# Substitutions in an antibody Fv designed against an acyl carrier protein

Target, the acyl carrier protein of Falseniella ignava: MNENSETYTVVRDMIVERFGVEEEKVAPSMTFDDLGADSLDVVELVMDIEDRFDIQFDDDRIGELNNIADAIDYIEELKGA

Starting Fv: VH: QVQLVQSGAEVKKPGSSVKVSCKASGGTLKYGRVSWVRQAPGQGLEWMGWISFDYGRTNYAQKFQGRVIITADESSNTAYMELNSLKSEDTAVYYCAKGGTRRSGGRYTFGPRYLAIWGQGTMVTVSS VL: DIVLTQTPLSLPVSLGDQASISCRSSQSGSELRARFLRHWYLQKPGQSPKLLIYKVSNKTSGVPDRFSGSGSGTDFTLKISRVEAEDLGVYFCSQYQSSRGHTFGAGTKLELK

Predicted structure:
């Protein structure tokens, strides 16, 4: 996962805005628990991502996302499809 | 909180165009979306499209594709909706509406997928 | 595309009555997402629509306790336990869908008998 990627930058900014964390503290290995996000927060974040990138996550894959890197990798997978 | 104020009523002839403005005060339109929704006299609500200020991304309802242009000017905190090739059935009240208001502590008060704040509406009458 | 079928279209009541308005989505879709996408708006006479309930069951600030929302499957419902005069108007259900935007039901006019 590339921290300088366009996808990472967009998702990081979404996380900063939604959760109020400092940009410098957001990292690919950061878990959604680290953000204080519950499962409903993750679903809403996913829907924000889907709208931004014009993609659709499989519901089964949402539950498999543990950290920001997982989300970025899946976004890139869906963009390439 | 954010308030949306729209431009005044307009009377137009068939075949012309109208451009309605929607200015925000008490907050920025920079984040989130502004939607346009219309309501013909005595009728229900019909979503026309939205714009996301961050990226200038638009999404138009299929019915209006090719006739509607939604734009935004971040510096004036204003969104616009232009409807071209007007017909008498375009007579309606046109609303701008938004969600995506930031909560204390960084979480959204209202998300981008529902319309928490509405303008006062702009009556557009199309008559020959 | 999504069609929202709203029933009834007209709901005459006496003040103090219980009222129930139903909305059925043509999209059977994801149960995980459905409650984040479905909302209710109230338009009082001469006013702009206002968000009343978002995400099926969350009341907007200032909405009285007599209002409640619920949903299951393709159906979601708005209930008013005891109708007051200020509740009169047209209620619209809505559903959001990525790439399709917002869809509204035809509206239910809550009016005095």
């Amino acid at each position: 996962m590339n921290e300088n990627s366009e996808t990472y930058t967009v998702v990081r900014d979404m996380i900063v805005e939604r959760f109020g964390v400092e940009e410098e503290k957001v990292a690919p290995s950061m878990t959604f628990d680290d953000l204080g996000a519950d499962s409903l927060d993750v679903v809403e974040l996913v829907m924000d991502i889907e709208d931004r990138f014009d993609i659709q996550f499989d519901d089964d894959r949402i539950g498999e996302l543990n950290n920001i890197a997982d989300a970025i990798d899946y976004i890139e997978e869906l963009k390439g499809a | 909180q954010v308030q949306l104020v729209q431009s005044g009523a307009e009377v137009k002839k068939p075949g012309s165009s109208v451009k309605v403005s929607c200015k925000a005060s008490g907050g920025t339109l920079k984040y989130g979306r502004v939607s346009w929704v219309r309501q013909a006299p005595g009728q229900g609500l019909e979503w026309m499209g939205w714009i996301s200020f961050d990226y200038g991304r638009t999404n138009y309802a299929q019915k209006f594709q090719g006739r509607v242009i939604i734009t935004a000017d971040e510096s004036s905190n204003t969104a616009y909706m232009e409807l071209n090739s007007l017909k008498s059935e375009d007579t309606a009240v046109y609303y701008c509406a938004k969600g995506g208001t930031r909560r204390s502590g960084g979480r959204y008060t209202f998300g981008p997928r529902y319309l928490a704040i509405w303008g006062q509406g702009t009556m557009v009458t199309v008559s020959s | 595309d999504i069609v929202l079928t709203q029933t009834p279209l007209s709901l005459p009541v006496s003040l103090g009555d219980q009222a129930s308005i139903s909305c059925r989505s043509s999209q059977s879709g994801s149960e995980l997402r459905a409650r984040f996408l479905r909302h209710w708006y109230l338009q009082k006479p001469g006013q702009s629509p206002k968000l009343l309930i978002y995400k099926v069951s969350n009341k907007t600030s200032g909405v009285p306790d007599r209002f409640s929302g619920s949903g299951s499957g393709t159906d979601f419902t708005l209930k008013i336990s005891r109708v007051e005069a200020e509740d009169l108007g047209v209620y619209f259900c809505s559903q959001y869908q990525s790439s399709r935007g917002h869809t509204f039901g035809a509206g239910t006019k809550l009016e005095l008998k």

The site is largely helical and strongly acidic. Leu40, Val43 and Met47 form a hydrophobic patch, with Glu44, Asp48, Glu50 and Asp51 along the same stretch. The site continues through Arg52 and the Asp54 to Phe57 loop to Asp59, and also takes in the helix carrying Glu17 and Arg18.

Binder residues carry the prefix H: (heavy chain) or L: (light chain), and target residues have none. Numbering is sequential along each chain. All structures and binding changes are computational predictions, not experimental observations.

## 1. L:Arg33Asp and L:Phe36Glu

In the starting design, L:Arg33 forms salt bridges with Glu50 and Asp59, hydrogen-bonds to the Phe57 backbone and touches Met47. L:Phe36 covers the hydrophobic patch and Glu44. For binding to the target, the pair is predicted to be detrimental. The variant cannot be placed reliably, but the acidic surface plausibly repels the added carboxylates.

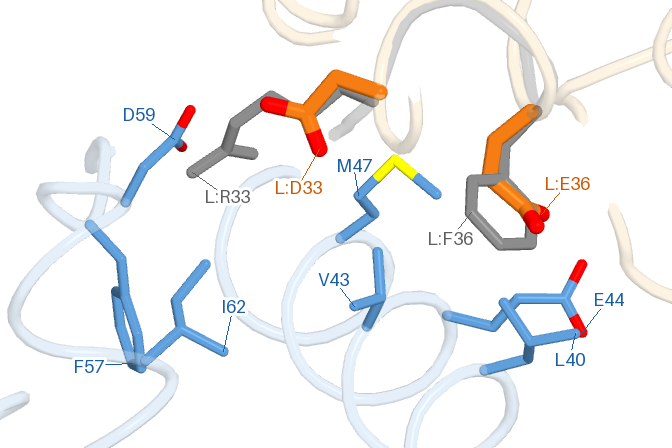
L:Arg33Asp and L:Phe36Glu overlaid on the earlier pose near Leu40, Met47 and Asp59, with old side chains gray, new ones orange and target residues blue. Here and below, any dashes link polar atoms that lie close in one sampled model; the text follows the consensus of the predictions, so the two can differ.

## 2. H:Arg57Asp and L:Leu32Gln

H:Arg57 only grazes Asp51, Arg52 and Asp54, while L:Leu32 rests against Val43 and Asp59. The substitutions are computed to be neutral for binding and are not kept. H:Asp57 gains a salt bridge with Arg52 and L:Gln32 holds no lasting contact, so gain and loss may cancel.

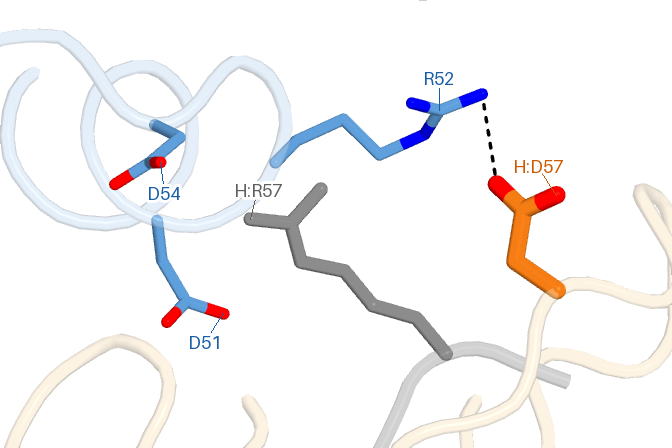
H:Arg57Asp with Asp51, Arg52 and Asp54.

## 3. H:Arg102Asn and L:Arg33Asn

H:Arg102 lies against Glu17, and L:Arg33 pairs with Glu50 and Asp59. As modelled, replacing both is a loss for binding. No dependable structure results. Asparagine is short and uncharged, so it probably cannot stand in for arginine among these acids.

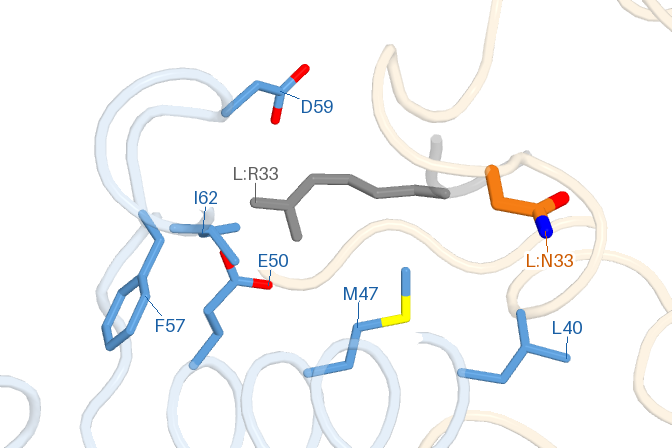
L:Arg33Asn with Met47, Glu50, Phe57 and Asp59.

## 4. H:Tyr55Val, L:Ser30Thr and L:Leu32Arg

H:Tyr55 leans on Arg52, L:Ser30 hydrogen-bonds to Asp59, and L:Leu32 meets Val43 and Asp59. If the binder undergoes these substitutions, its complex with the target is expected to form less readily. The new geometry is uncertain. Losing the ring beside Arg52 and placing a charge beside Val43 are both possible causes.

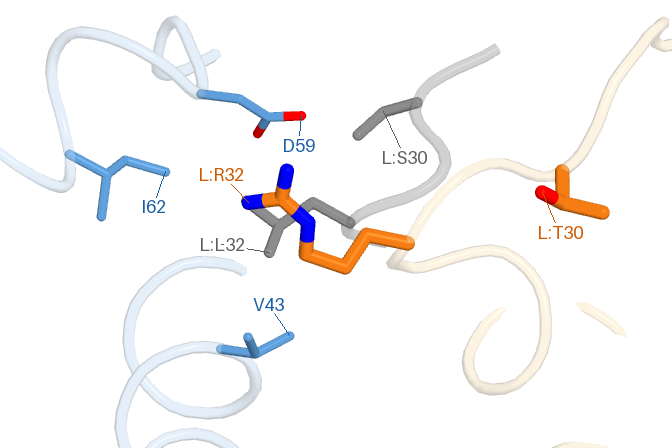
L:Leu32Arg and L:Ser30Thr with Val43, Asp59 and Ile62.

## 5. H:Tyr55Arg and L:Arg33Tyr

This variant exchanges the tyrosine that meets Arg52 and the arginine that bridges Glu50 and Asp59. For binding to the target, the exchange is predicted to be detrimental. Its contacts cannot be assigned with confidence, but moving a positive charge from an acidic neighbourhood toward Arg52 is a likely liability.

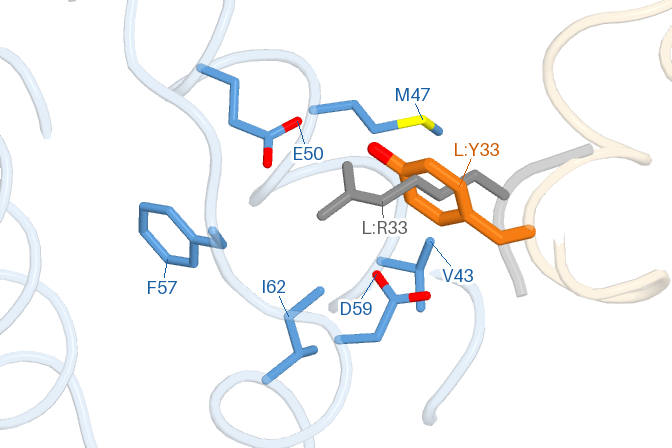
L:Arg33Tyr overlaid on the earlier pose near Glu50, Phe57 and Asp59.

## 6. H:Phe110Ser and L:Ser99Pro

H:Phe110 has no stable contact with the target, and L:Ser99 just reaches Asp54. The pair is computed to be favorable for binding, and this variant becomes the working design.

H:Ser110 only brushes Asp48, as L:Pro99 does Asp54, but the binder shifts. H:Arg57 now hydrogen-bonds to the Arg52 backbone and L:Arg35 meets Leu40, while H:Arg107 loses a salt bridge with Asp41. Direct contacts do not explain the gain, which may reflect altered loop shapes.

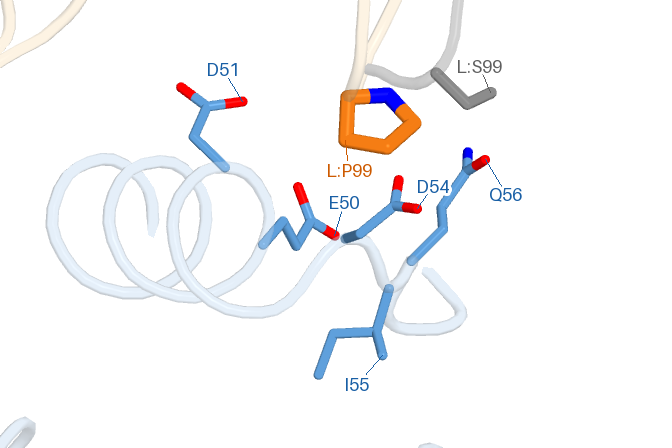
L:Ser99Pro near Asp54, Ile55 and Gln56, with the old binder overlaid on the new pose.

## 7. L:Arg35Gln and L:Phe36Leu

L:Arg35 touches Leu40, and L:Phe36 spans Leu40, Val43, Glu44 and Met47. By prediction, the pair is a large gain for binding, and both are carried forward.

L:Leu36 keeps the ring's partners, while L:Gln35 largely withdraws. Elsewhere, H:Trp50 settles against Asp51, L:Leu32 reaches Leu40 and H:Arg113 hydrogen-bonds to the Glu44 backbone. The smaller leucine may let the surfaces fit more closely, although neither substitution is tested alone.

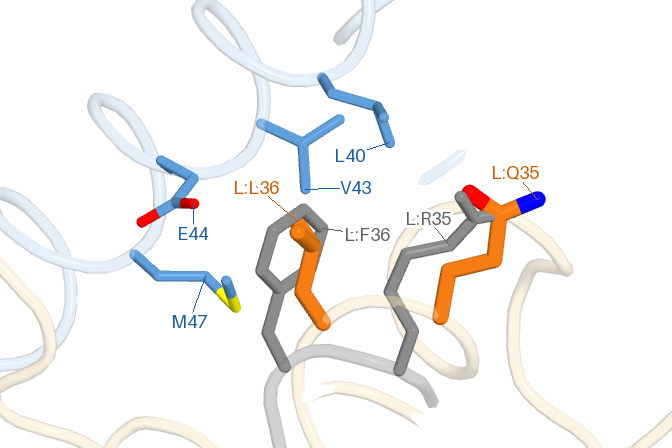
L:Phe36Leu and L:Arg35Gln with Leu40, Val43, Glu44 and Met47.

## 8. H:Trp50Arg and L:Gln97Asn

H:Trp50 sits against Asp51, and L:Gln97 skims Gln56. With these substitutions, the complex is expected to form less readily. H:Arg50 forms a salt bridge with Asp51 and L:Asn97 hydrogen-bonds to Gln56, but H:Arg113 loses its bond to the Glu44 backbone. Asp51 already pairs with H:Arg33 and H:Arg113, so another arginine may crowd like charges together.

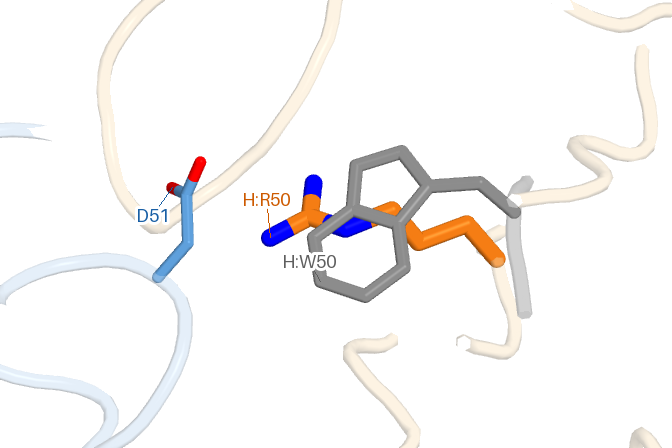
H:Trp50Arg with Asp51.

## 9. H:Arg113Ser and L:Lys55His

H:Arg113 forms salt bridges with Glu44, Asp48 and Asp51 and lies along Met47, while L:Lys55 pairs with Glu44. For binding to the target, replacing them is predicted to be strongly detrimental. H:Ser113 makes no lasting contact, and L:His55 touches Leu40 instead. New heavy-chain contacts with Glu17 and Asp48 apparently cannot make up for the lost central charge pairs.

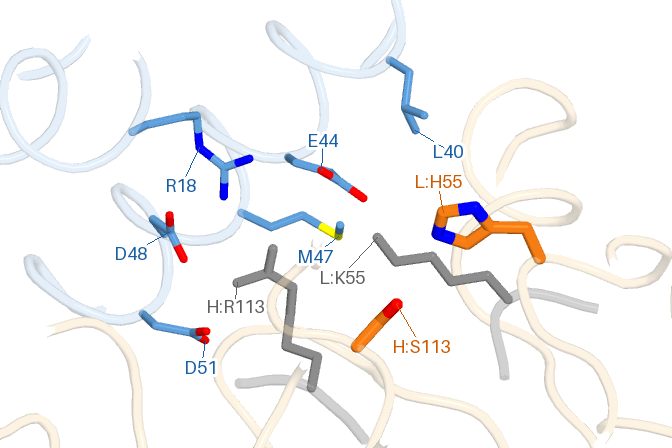
H:Arg113Ser and L:Lys55His with Leu40, Glu44, Met47, Asp48 and Asp51.

## 10. H:Arg57Phe and H:Arg107Asn

In the working design, H:Arg57 pairs with Asp54, hydrogen-bonds to the Asp51 backbone and touches Arg52. H:Arg107 only grazes Glu17. The substitutions are computed to be highly unfavorable for binding. H:Phe57 retains only the Arg52 contact, which H:Tyr55 loses, and H:Asn107 is disengaged. The missing polar interactions of H:Arg57 are the likelier cause.

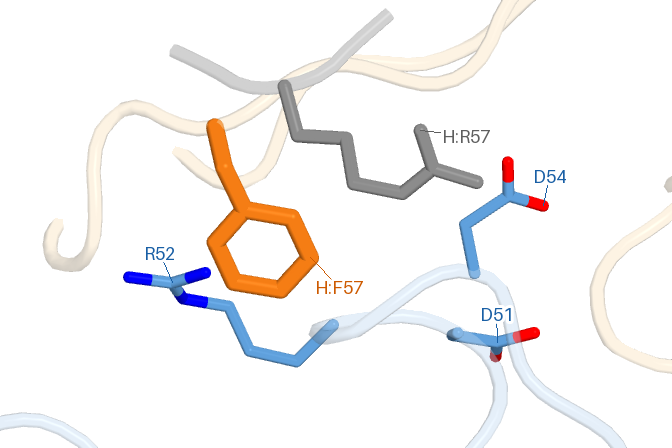
H:Arg57Phe with Asp51, Arg52 and Asp54.

## 11. H:Gly105Ser, L:Leu32Ala and L:Leu37Thr

H:Gly105 has no regular partner, L:Leu32 contacts Leu40 and Val43, and L:Leu37 contacts Met47. As modelled, the set is a gain for binding, and it enters the working design.

H:Ser105 hydrogen-bonds to Glu17 through both backbone and side chain, while L:Ala32 and L:Thr37 keep Val43 and Met47, respectively. H:Arg107 gains Asp13 and a salt bridge with Glu23, and H:Tyr108 gains Met14. Better anchoring of this heavy-chain loop may contribute, as may the smaller light-chain residues.

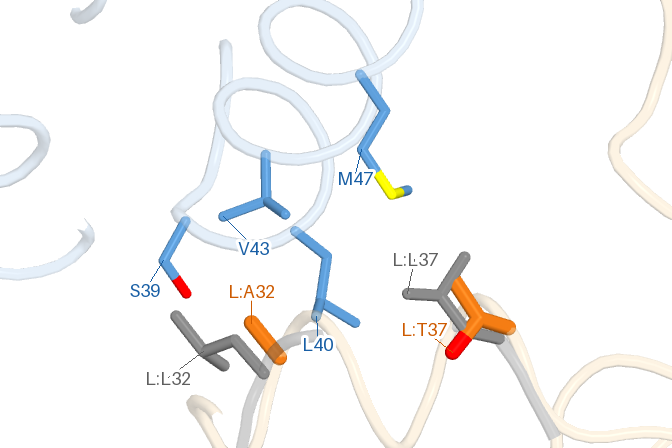
L:Leu32Ala and L:Leu37Thr with Ser39, Leu40, Val43 and Met47.

## 12. H:Arg57Lys and L:Leu36Arg

H:Arg57 engages Asp51, Arg52 and Asp54, and L:Leu36 covers the hydrophobic patch. If both are replaced, the complex is expected to form less readily. H:Lys57 keeps the Asp54 salt bridge but not the bond to the Asp51 backbone. L:Arg36 pairs with Glu44 but leaves Val43 and Met47, suggesting that a charge pair is a poor trade for nonpolar packing here.

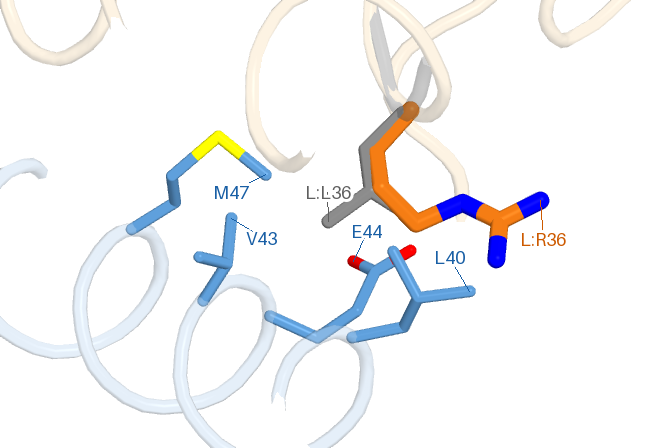
L:Leu36Arg with Leu40, Val43, Glu44 and Met47.

## 13. H:Arg57Asn and L:Pro99Tyr

H:Arg57 pairs with Asp54, and L:Pro99 now rests on Asp54 and Ile55. For binding to the target, these substitutions are predicted to be detrimental. L:Tyr99 preserves that packing and adds a bond from its backbone to Asp51. However, H:Asn57 scarcely reaches the target and H:Ser105 releases Glu17, losses that probably outweigh the addition.

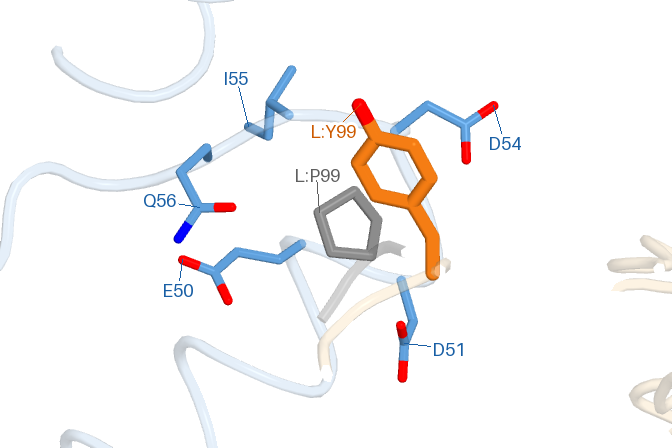
L:Pro99Tyr with Asp51, Asp54 and Ile55.

## 14. H:Tyr55Thr and L:Leu36Ile

H:Tyr55 contacts Arg52, and L:Leu36 contacts Leu40, Val43, Glu44 and Met47. The pair is computed to be unfavorable for binding. H:Thr55 loses Arg52, and L:Ile36 loses Leu40. Both new side chains branch close to the backbone and may lack the necessary reach or shape.

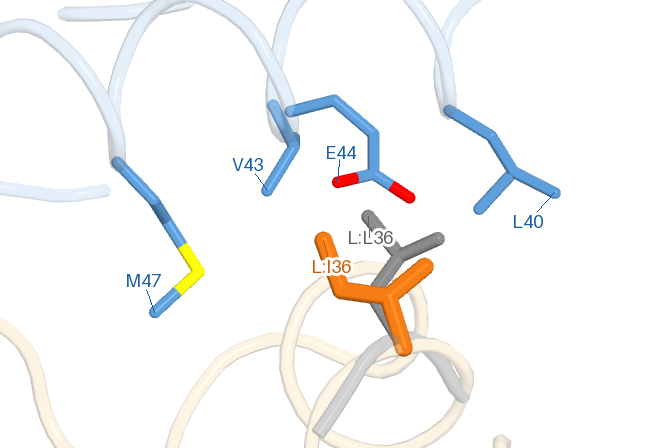
L:Leu36Ile with Leu40, Val43, Glu44 and Met47.

## 15. H:Ser104Asp and L:Ser98Asp

H:Ser104 lightly touches Glu17. L:Ser98 contacts Met47 and hydrogen-bonds to Glu50 and, through its backbone, Gln56. By prediction, the pair is a loss for binding. H:Asp104 sits close to the like-charged Glu17, and L:Asp98 retains only a faint contact with Gln56. Repulsion by the acidic surface is plausible at both positions.

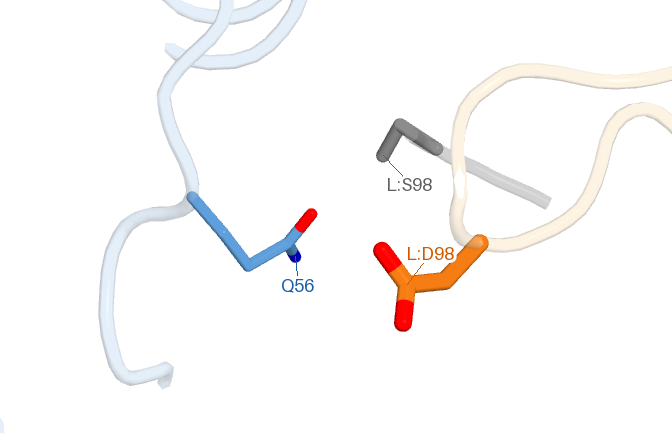
L:Ser98Asp near Gln56, with the old binder overlaid on the new pose.

## 16. H:Tyr55Arg, H:Ser105Gly and H:Arg107Ser

H:Tyr55 meets Arg52, H:Ser105 bonds to Glu17, and H:Arg107 touches Asp13 and Val16 while pairing with Glu23. With these substitutions, the complex is expected to form much less readily. H:Arg55 places a positive charge beside Arg52, and the other two positions disengage. Repulsion and the lost Glu17 bonds may act together.

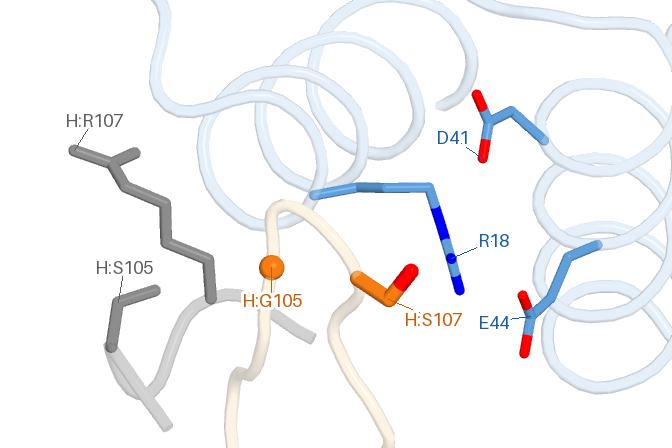
H:Arg107Ser and H:Ser105Gly near Arg18, Asp41 and Glu44, with the old binder overlaid on the new pose.

## 17. H:Arg107Ser and L:Thr37Ser

H:Arg107 contacts Asp13, Val16 and Glu23, and L:Thr37 contacts Met47. For binding to the target, the pair is predicted to be neutral, and the working design is unchanged. H:Ser107 disengages and L:Ser37 only brushes Met47. These contacts appear dispensable, which suggests that the loss in variant 16 owes more to its other substitutions.

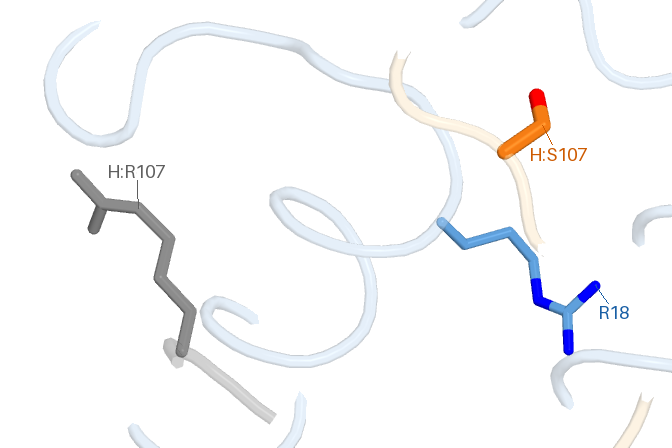
H:Arg107Ser near Arg18, with the old binder overlaid on the new pose.

## 18. H:Arg103Ser, H:Arg107Ser and H:Tyr108Glu

H:Arg103 grazes Glu17, H:Arg107 reaches Asp13, Val16 and Glu23, and H:Tyr108 lies against Asp13, Met14 and Asp48. The set is computed to be neutral for binding and is not kept. None of the new residues holds a contact, and H:Ser105 loses its Glu17 bonds. The contacts do not explain this tolerance, unless this edge of the interface contributes little.

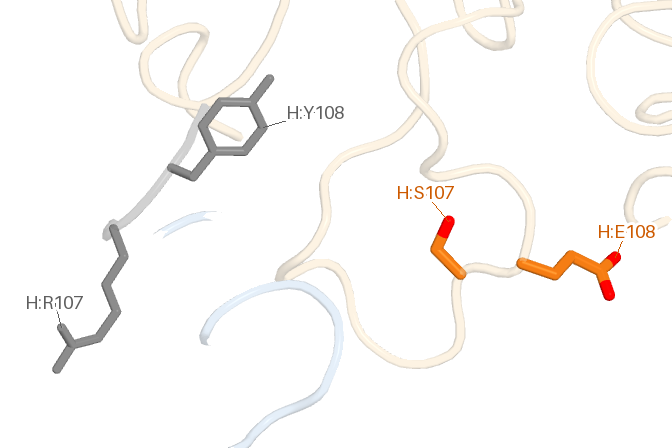
H:Arg107Ser and H:Tyr108Glu, with the old binder overlaid on the new pose and no target residue near enough to draw.

## The resulting design

Variant 11 is the best overall, with predicted binding far better than that of the starting Fv. It combines H:Phe110Ser and L:Ser99Pro from variant 6, L:Arg35Gln and L:Phe36Leu from variant 7, and its own H:Gly105Ser, L:Leu32Ala and L:Leu37Thr. Its interface is modelled with confidence.

Final Fv: VH: QVQLVQSGAEVKKPGSSVKVSCKASGGTLKYGRVSWVRQAPGQGLEWMGWISFDYGRTNYAQKFQGRVIITADESSNTAYMELNSLKSEDTAVYYCAKGGTRRSSGRYTSGPRYLAIWGQGTMVTVSS VL: DIVLTQTPLSLPVSLGDQASISCRSSQSGSEARAQLTRHWYLQKPGQSPKLLIYKVSNKTSGVPDRFSGSGSGTDFTLKISRVEAEDLGVYFCSQYQSPRGHTFGAGTKLELK

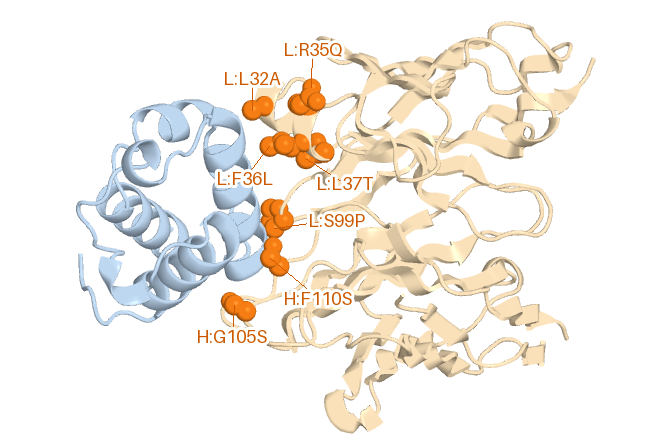
The final complex, with the target pale blue, the binder pale orange and side chains that differ from the start as orange spheres.

## What the target wants from a binder

Because every variant combines substitutions, preferences at single positions are inferences. The predictions favor long, positive side chains placed at the central acids: H:Arg113 at Asp48 and Asp51, H:Arg33 at Asp51, L:Arg33 at Glu50 and Asp59, and L:Lys55 at Glu44. They also favor H:Arg57 once the pose lets it engage Asp54 and the Asp51 backbone.

For packing, they favor leucine at L:36 over the Leu40, Val43 and Met47 patch, with small residues at L:32 and L:37. Aromatic rings suit H:50 and H:55, and a small hydrogen-bond donor suits L:98. The peripheral contacts of H:Arg107 and H:Tyr108 appear optional, and even the bonds from H:Ser105 to Glu17 can be lost without a clear predicted cost.

The predictions disfavor carboxylates facing the target's acids, charged residues on the hydrophobic patch and shortening of the central arginines. They also disfavor adding arginine indiscriminately: variants with it at H:50 or L:36 gain a salt bridge yet are predicted to bind less well.